# A Two-Helix Minibinder on a Helix-Turn-Helix Protein: Questions at the Interface

The target is a DNA-binding helix-turn-helix protein from Actinomycetes, possibly one domain of a longer chain.

Target sequence: MTLNREQALQAFAEPRRRVILELVAENELPAGQISSQFSDVSASAVSQHLRVLKDVGLLVERRDGARRLYRADTDALEELRSYLNDLWASSLKVAQSITEAEHRGDADEQREVG

Starting minibinder: GLSPEERREEETRFMRELLRHLEEMQEYYRSFRRMGMLGPQAEADFELSSRNIAELREIIAARQ

Modelled complex:
Amino acid sequence: MTLNREQALQAFAEPRRRVILELVAENELPAGQISSQFSDVSASAVSQHLRVLKDVGLLVERRDGARRLYRADTDALEELRSYLNDLWASSLKVAQSITEAEHRGDADEQREVG
Amino acid sequence: GLSPEERREEETRFMRELLRHLEEMQEYYRSFRRMGMLGPQAEADFELSSRNIAELREIIAARQ
Repeated sequence: MTLNREQALQAFAEPRRRVILELVAENELPAGQISSQFSDVSASAVSQHLRVLKDVGLLVERRDGARRLYRADTDALEELRSYLNDLWASSLKVAQSITEAEHRGDADEQREVG
Repeated sequence: GLSPEERREEETRFMRELLRHLEEMQEYYRSFRRMGMLGPQAEADFELSSRNIAELREIIAARQ
């Protein structure tokens, strides 16, 4: 299934959701254990973050008897990373164009003086 | 049309927005690095972006 990359990026932009994904990138954890990693975020706020991450496809929920375990969706994260690479490449090209134009202006000034 | 001063101001505002964007992208890449999901191409792009950020800051400062 193709990830909605814009929605996934919006979810990823929130710092607490990034921490959650980092915690569960290689481990399955129940919500309580995820919540215990935050001293300044309520359990209900963590549950809302988990729902957002699941809804956009960055997080997978699995039932283990009476509890629910969460893990990052590695394939979805790779898709998001690829999307960010494309966005970053465009931004880097723009930045390089600006700095190159600045250097050309300096060279022209030196030629006119000399 | 824009005057030369207005054009320079618009360019500076664009550069500030670009700077913020590059810094935000670096934060995202740091998260991928912590997850073990950052490859050699992205590491190289991270280094390039750091140089671009520094140069953009200098250009903006020179226009103050």

Every structure here is predicted, and every verdict on binding is computed from such structures rather than measured.

## Between the target's W88 and its R18

What happens if a large aromatic residue in helix 1 of the binder gives way to a small polar one? The first mutant carries Y29→T. In the starting design, Y29 lies against the target's L84, N85 and W88, and it also hydrogen-bonds to N85. By the score, the mutant is neither superior nor inferior, so the starting design remains the running best. T29 keeps only a slight contact with W88. The lost contacts seem to have been worth little, perhaps because the tyrosine's polar group can be satisfied by water just as well.

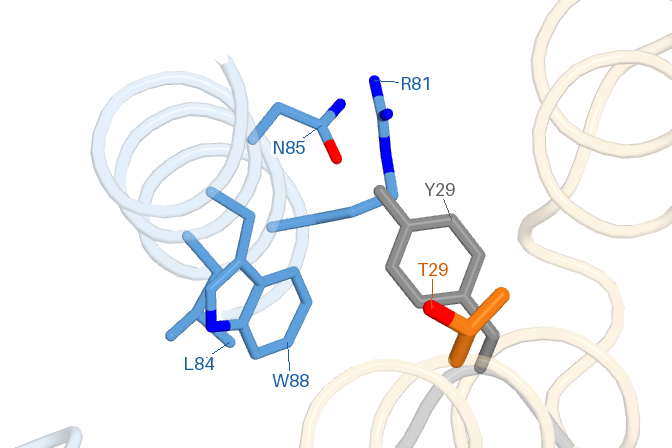
Close-up of Y29→T, with the old side chain in gray, the new one in orange and the target's R81, L84, N85 and W88 in blue. These views use one predicted model apiece and draw its polar contacts as dashes; some don't hold up in repeat predictions, and the text doesn't count them.

Does a leucine in helix 2 need its full length? L48 rests on the target's L92, and the next mutation, L48→V, trims it while keeping it nonpolar. The calculation neither favors nor disfavors the change, and the running best stands. V48 has no lasting contact with the target. Valine is the shorter side chain, which probably explains the lost contact, and that contact appears to have contributed little.

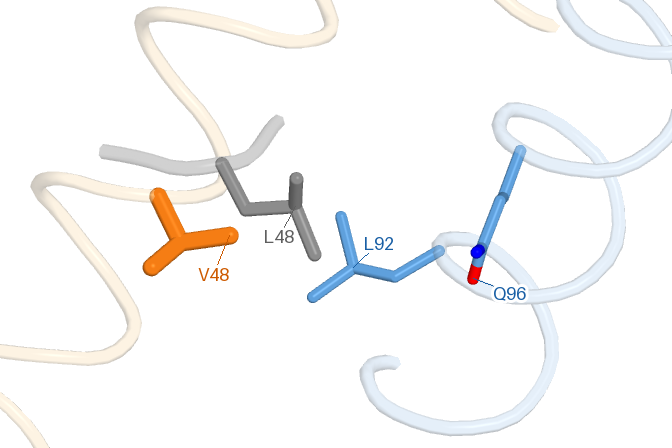
Close-up of L48→V, showing the old and new side chains with the target's L92 and Q96.

Could one extra methyl group help beside a charged pair? S31, late in helix 1, touches the target's F12 and R18 and hydrogen-bonds to both R18 and E22. The mutant is S31→T. It is expected to leave affinity about where it was, so serine stays. T31 still touches F12 and R18 and now E22 as well, but its only hydrogen bond is to R18. Threonine keeps serine's polar character and adds a little bulk, so a small gain and a small loss may offset each other.

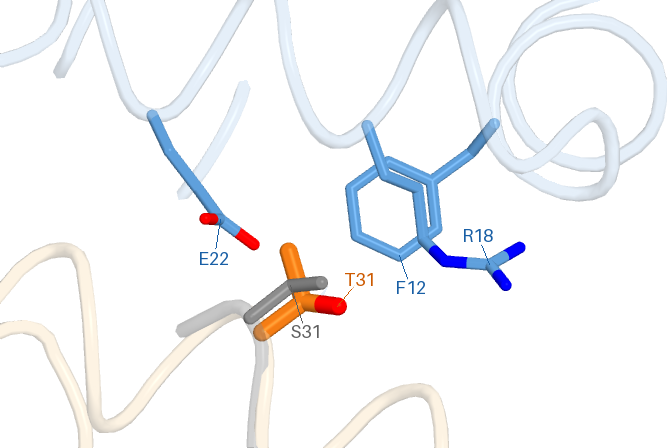
Close-up of S31→T, showing both side chains with the target's F12, R18 and E22.

## The target's L92, and the patch from L9 to R18

If valine at position 48 gives up the contact with the target's L92, what does a small polar residue do there? The mutant is L48→S, again replacing a leucine that rests on L92. It is predicted neither to improve nor to impair binding, and L48 is kept. Like V48, S48 makes no lasting contact with the target. Two different replacements now agree, which suggests that this edge of the interface asks little of the binder.

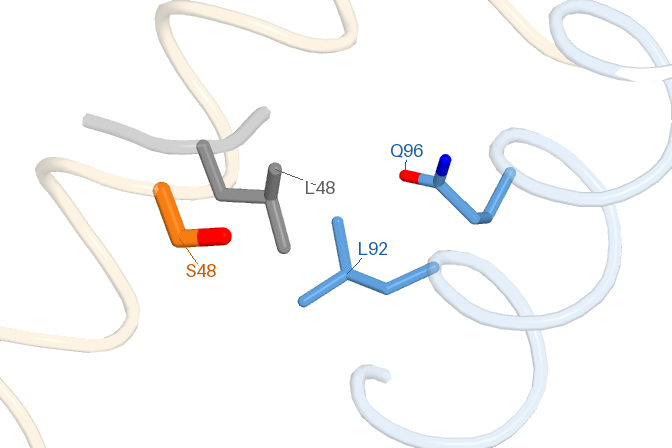
Close-up of L48→S, showing both side chains with the target's L92 and Q96.

What if an acidic residue keeps its charge but grows longer? D45, early in helix 2, lies against the target's L92, and the mutation is D45→E. The score puts the mutant level with the running best, which does not change. E45 leaves L92 and only grazes the target's N85. Neither acid has a positively charged partner on the target here, so the charge may have little to work with.

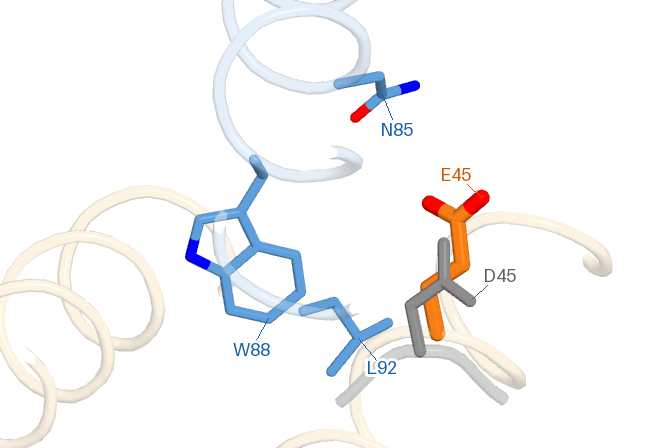
Close-up of D45→E, showing both side chains with the target's N85, W88 and L92.

Does a well-surrounded tyrosine need its hydroxyl group? Y28 in helix 1 sits among the target's L9, F12, A13, R18 and L84, and Y28→F removes only that group. The change is expected neither to enhance nor to reduce affinity, and tyrosine stays. F28 keeps all five contacts and adds one with W88. The old hydroxyl had no hydrogen bond to the target in the model, so the aromatic ring probably does most of the work.

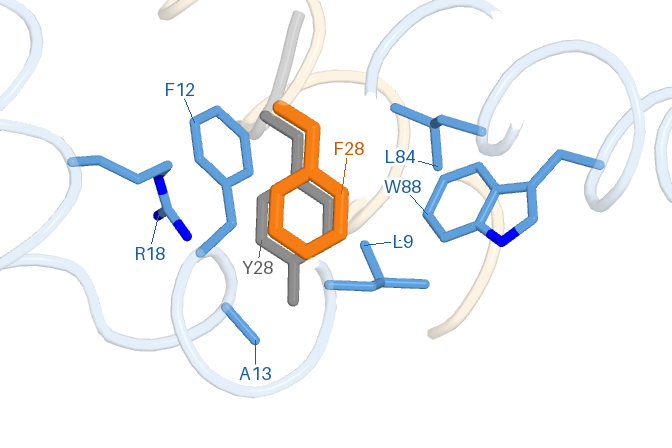
Close-up of Y28→F, showing both side chains with the target's L9, F12, A13, R18, L84 and W88.

## Helix 2 from the target's L92 to its T99

Would a polar residue facing a small nonpolar one do better as a nonpolar residue itself? N52, midway along helix 2, touches only the target's A95. The mutation is N52→L. This mutant is predicted to improve binding, and it becomes the running best, so L52 is carried into everything that follows. L52 reaches L92, A95, Q96 and T99. The likely reason is that leucine covers more of this largely nonpolar strip and, unlike asparagine, has no polar group to strip of water. Nearby, E55 gains a hydrogen bond to T99, and L56 now touches T99 too.

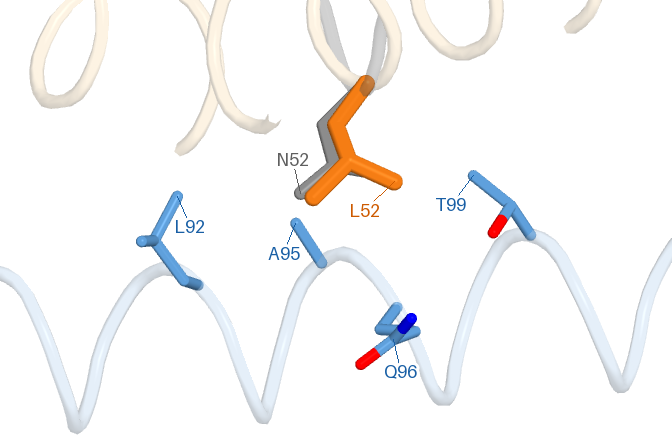
Close-up of N52→L, showing both side chains with the target's L92, A95, Q96 and T99.

Is it the charge at position 45 that matters, or the shape? D45→N nearly preserves the size of a residue that touches the target's L92 while removing its negative charge. By the calculation, the mutant is neither favored nor disfavored, and aspartate remains. N45 keeps the contact with L92. Since a nonpolar neighbor offers a charge no partner, losing the charge plausibly costs nothing.

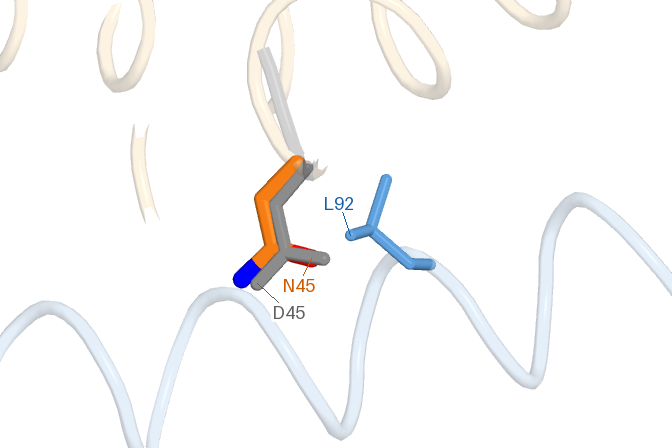
Close-up of D45→N, showing both side chains with the target's L92.

And what of the charge at position 55? In the running best, E55 touches the target's T99 and hydrogen-bonds to it, and E55→Q exchanges the acid for its neutral counterpart. No real change in affinity is expected, and the glutamate is retained. Q55 still touches T99, but the hydrogen bond is gone. A single hydrogen bond at a surface that water can reach may add little, because water can take its place.

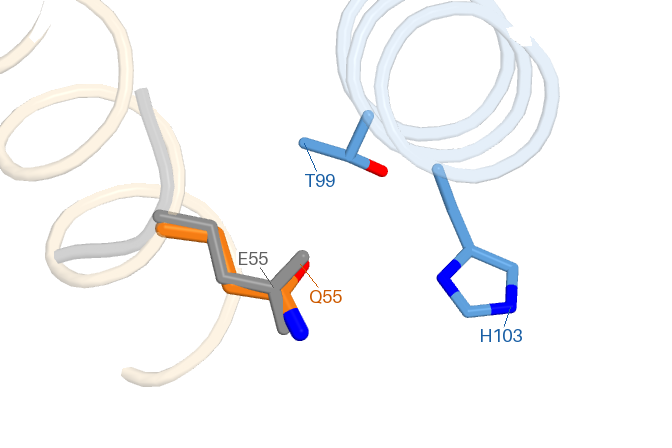
Close-up of E55→Q, showing both side chains with the target's T99 and H103.

Can the neighboring leucine be shortened? L56 touches the target's T99, and the mutant is L56→V. The score separates it from the running best by nothing meaningful, so L56 stays. V56 makes only a passing contact with T99, as its smaller size would suggest, and E55 loses its hydrogen bond to the same threonine. Neither loss appears to weigh much.

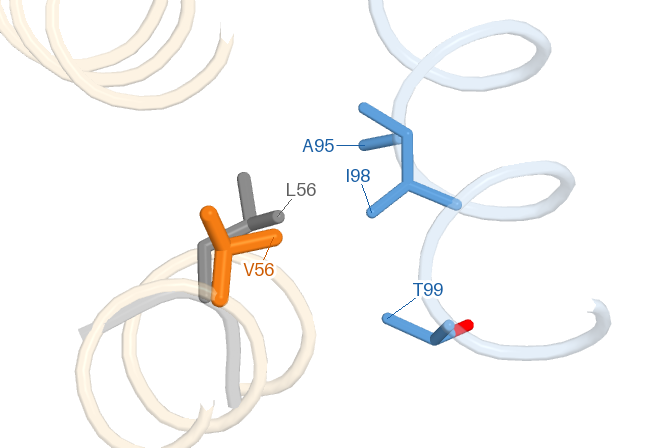
Close-up of L56→V, showing both side chains with the target's A95, I98 and T99.

## Around the target's R18 and E22, with a look at W88

Back in helix 1, are S31's hydrogen bonds to the target's R18 and E22 essential? S31 also touches R18, and S31→V removes its ability to form such bonds while keeping the side chain small. The mutant is predicted to bind about as well as the running best, which still carries serine. V31 touches F12, R18 and E22, while the binder's M35 loses its contact with F12. Nonpolar contact may be making up for the missing hydrogen bonds.

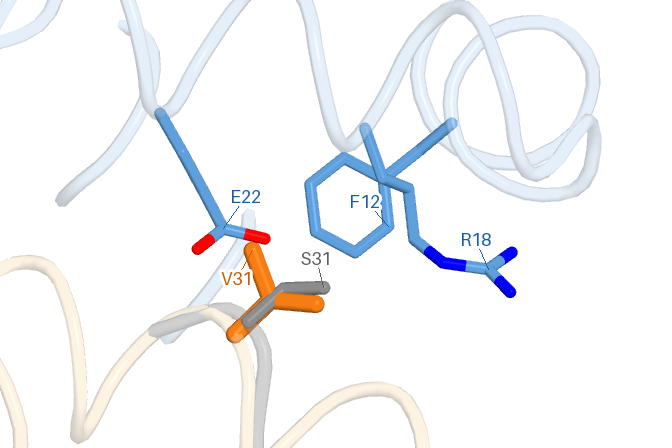
Close-up of S31→V, showing both side chains with the target's F12, R18 and E22.

If a small nonpolar residue is tolerated there, what about the largest aromatic one? S31→W replaces the same serine, with its hydrogen bonds to the target's R18 and E22. The outcome is again level by the score, and serine holds its place. W31 spreads over F12, R18, L21, E22 and L77, and its side chain hydrogen-bonds to the backbone of R18. Meanwhile, the binder's R34 no longer packs against E22, and M35 loses F12 and L21. The tryptophan's bulk may be taking over contacts its neighbors already made.

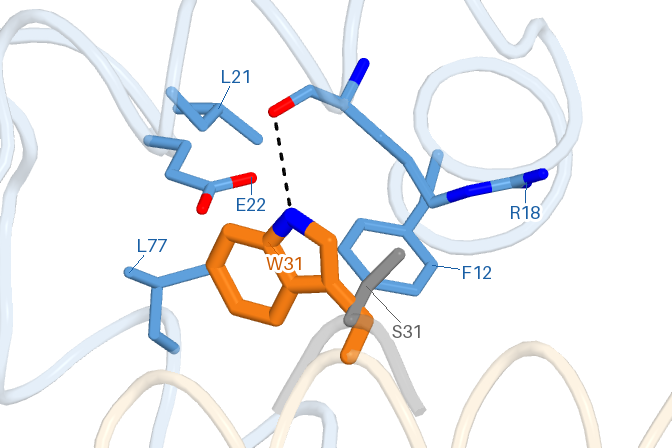
Close-up of S31→W, showing both side chains with the target's F12, R18, L21, E22 and L77.

Across in helix 2, does adding a hydroxyl group to an aromatic residue change anything? F46 makes only slight contact with the target's W88 in the running best, and the mutation is F46→Y. The calculation shows no clear preference, so phenylalanine stays. Y46 has no lasting contact with the target, and E55 loses its hydrogen bond to T99. With so little contact to begin with, there was probably little to lose.

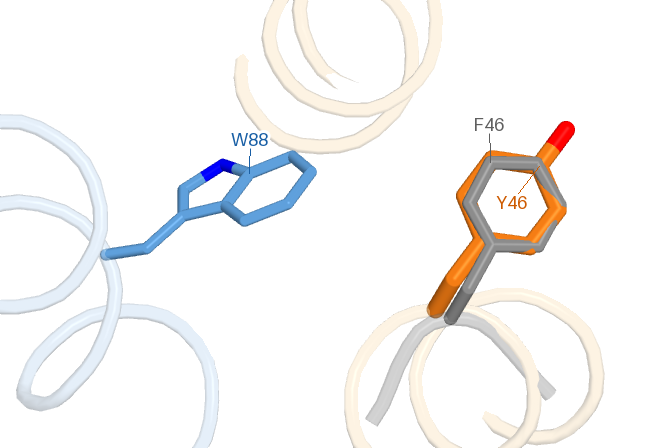
Close-up of F46→Y, showing both side chains with the target's W88.

What does a positive charge do at position 31, where the target offers both R18 and E22? S31→K replaces the serine that touches R18 and hydrogen-bonds to both. This mutant is far inferior by the score, and the running best keeps S31. K31 touches R18 but forms no hydrogen bond or salt bridge with E22, and the binder's M35 loses L77. Missing hydrogen bonds alone can't be the explanation, because valine lacks them too. Repulsion between lysine and the like-charged R18 is the likelier cause.

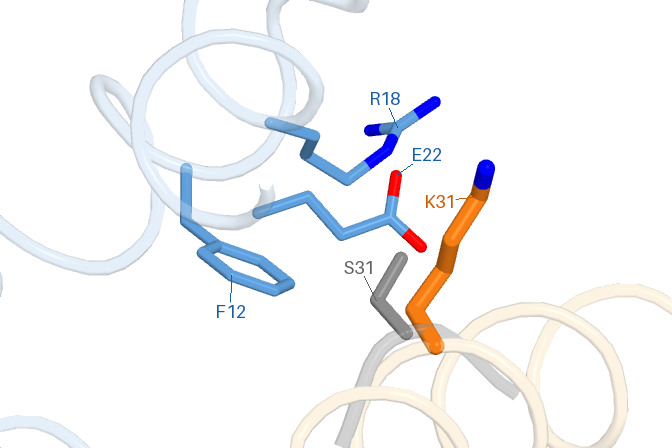
Close-up of S31→K, showing both side chains with the target's F12, R18 and E22.

## The target's E102, and N85 beside W88

How much is a salt bridge near the end of the binder worth? R63, the second-to-last residue, pairs with the target's E102, and R63→A removes the whole charged group. The mutant is expected to match the running best in affinity, and arginine is kept. A63 has no lasting contact with the target, and L56 shifts from T99 to I98. Water can already serve both charges at a protein surface, so pairing them may gain little.

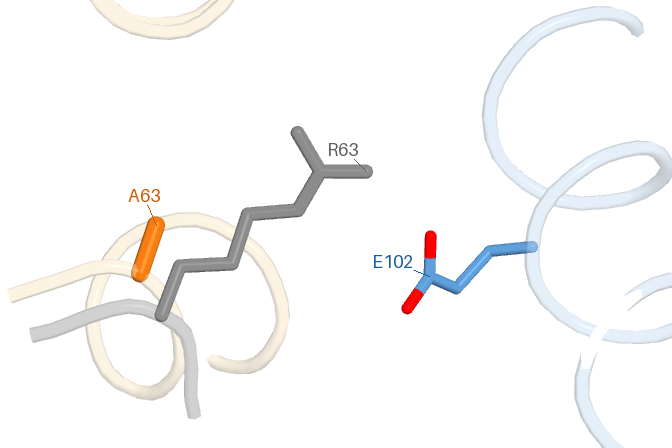
Close-up of R63→A, showing both side chains with the target's E102.

Finally, what if position 29 receives a long, flexible, nonpolar side chain? Y29 touches the target's W88 and hydrogen-bonds to N85, through both its side chain and its backbone. The mutation is Y29→M. It is favored by the calculation, and M29 joins L52 in the new running best. M29 lies against N85 and W88 without either hydrogen bond. Some contacts elsewhere go as well: S31 with R18, M35 with L77, and a hydrogen bond from M37's backbone to R81. Methionine may simply suit the broad nonpolar face of W88, where threonine was too short to do much.

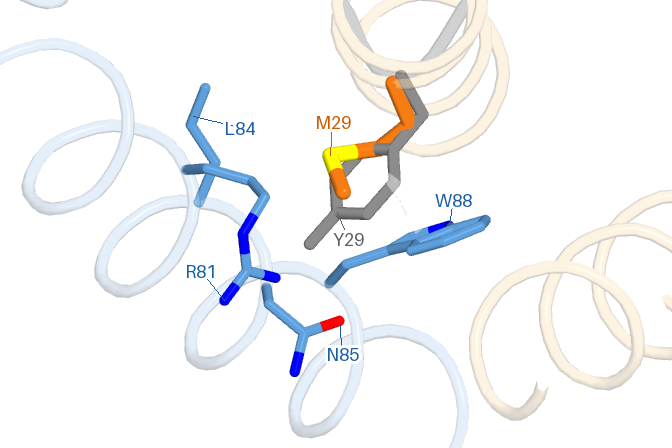
Close-up of Y29→M, showing both side chains with the target's R81, L84, N85 and W88.

The overall best is therefore the starting design with N52→L and Y29→M, and it is predicted to bind far better than the start.

Final minibinder: GLSPEERREEETRFMRELLRHLEEMQEYMRSFRRMGMLGPQAEADFELSSRLIAELREIIAARQ

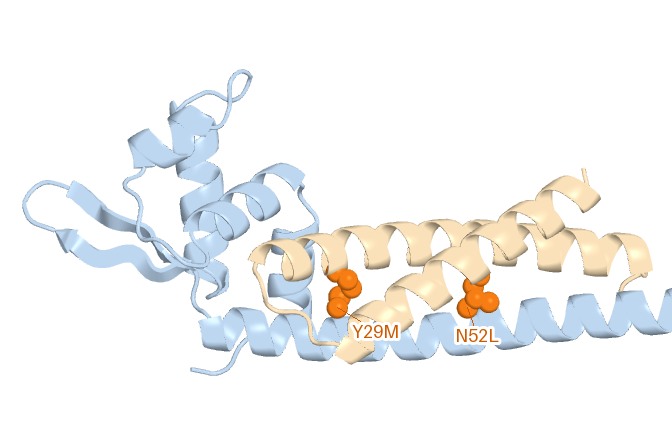
The whole final complex, with the target in pale blue, the binder in pale orange and the side chains that differ from the start as orange spheres.

## What this target wants from a binder

Judged by contacts alone, the modelled interface rests on nonpolar and aromatic side chains in helix 1. F14 and L18 meet the target's V94, M25 meets L84, L87 and W88, and Y28, F32 and M35 gather around F12. Of these, only Y28 was varied, and phenylalanine served equally well there, so the predictions favor an aromatic ring at that position.

The two gains both came from nonpolar side chains. Position 52 favors leucine, which covers the target's L92, A95, Q96 and T99. Position 29 favors methionine against W88, although threonine was tried there only before L52 was in place.

Position 31 accepts serine, threonine, valine or tryptophan, but the predictions warn strongly against lysine beside the target's R18. Whether arginine would fare as badly is untested, though its charge gives reason for caution.

Positions 45, 46, 48, 55, 56 and 63 look forgiving of the changes tried. Losing a single hydrogen bond or salt bridge there made no clear difference, so the predictions favor spending effort on nonpolar coverage before polar detail.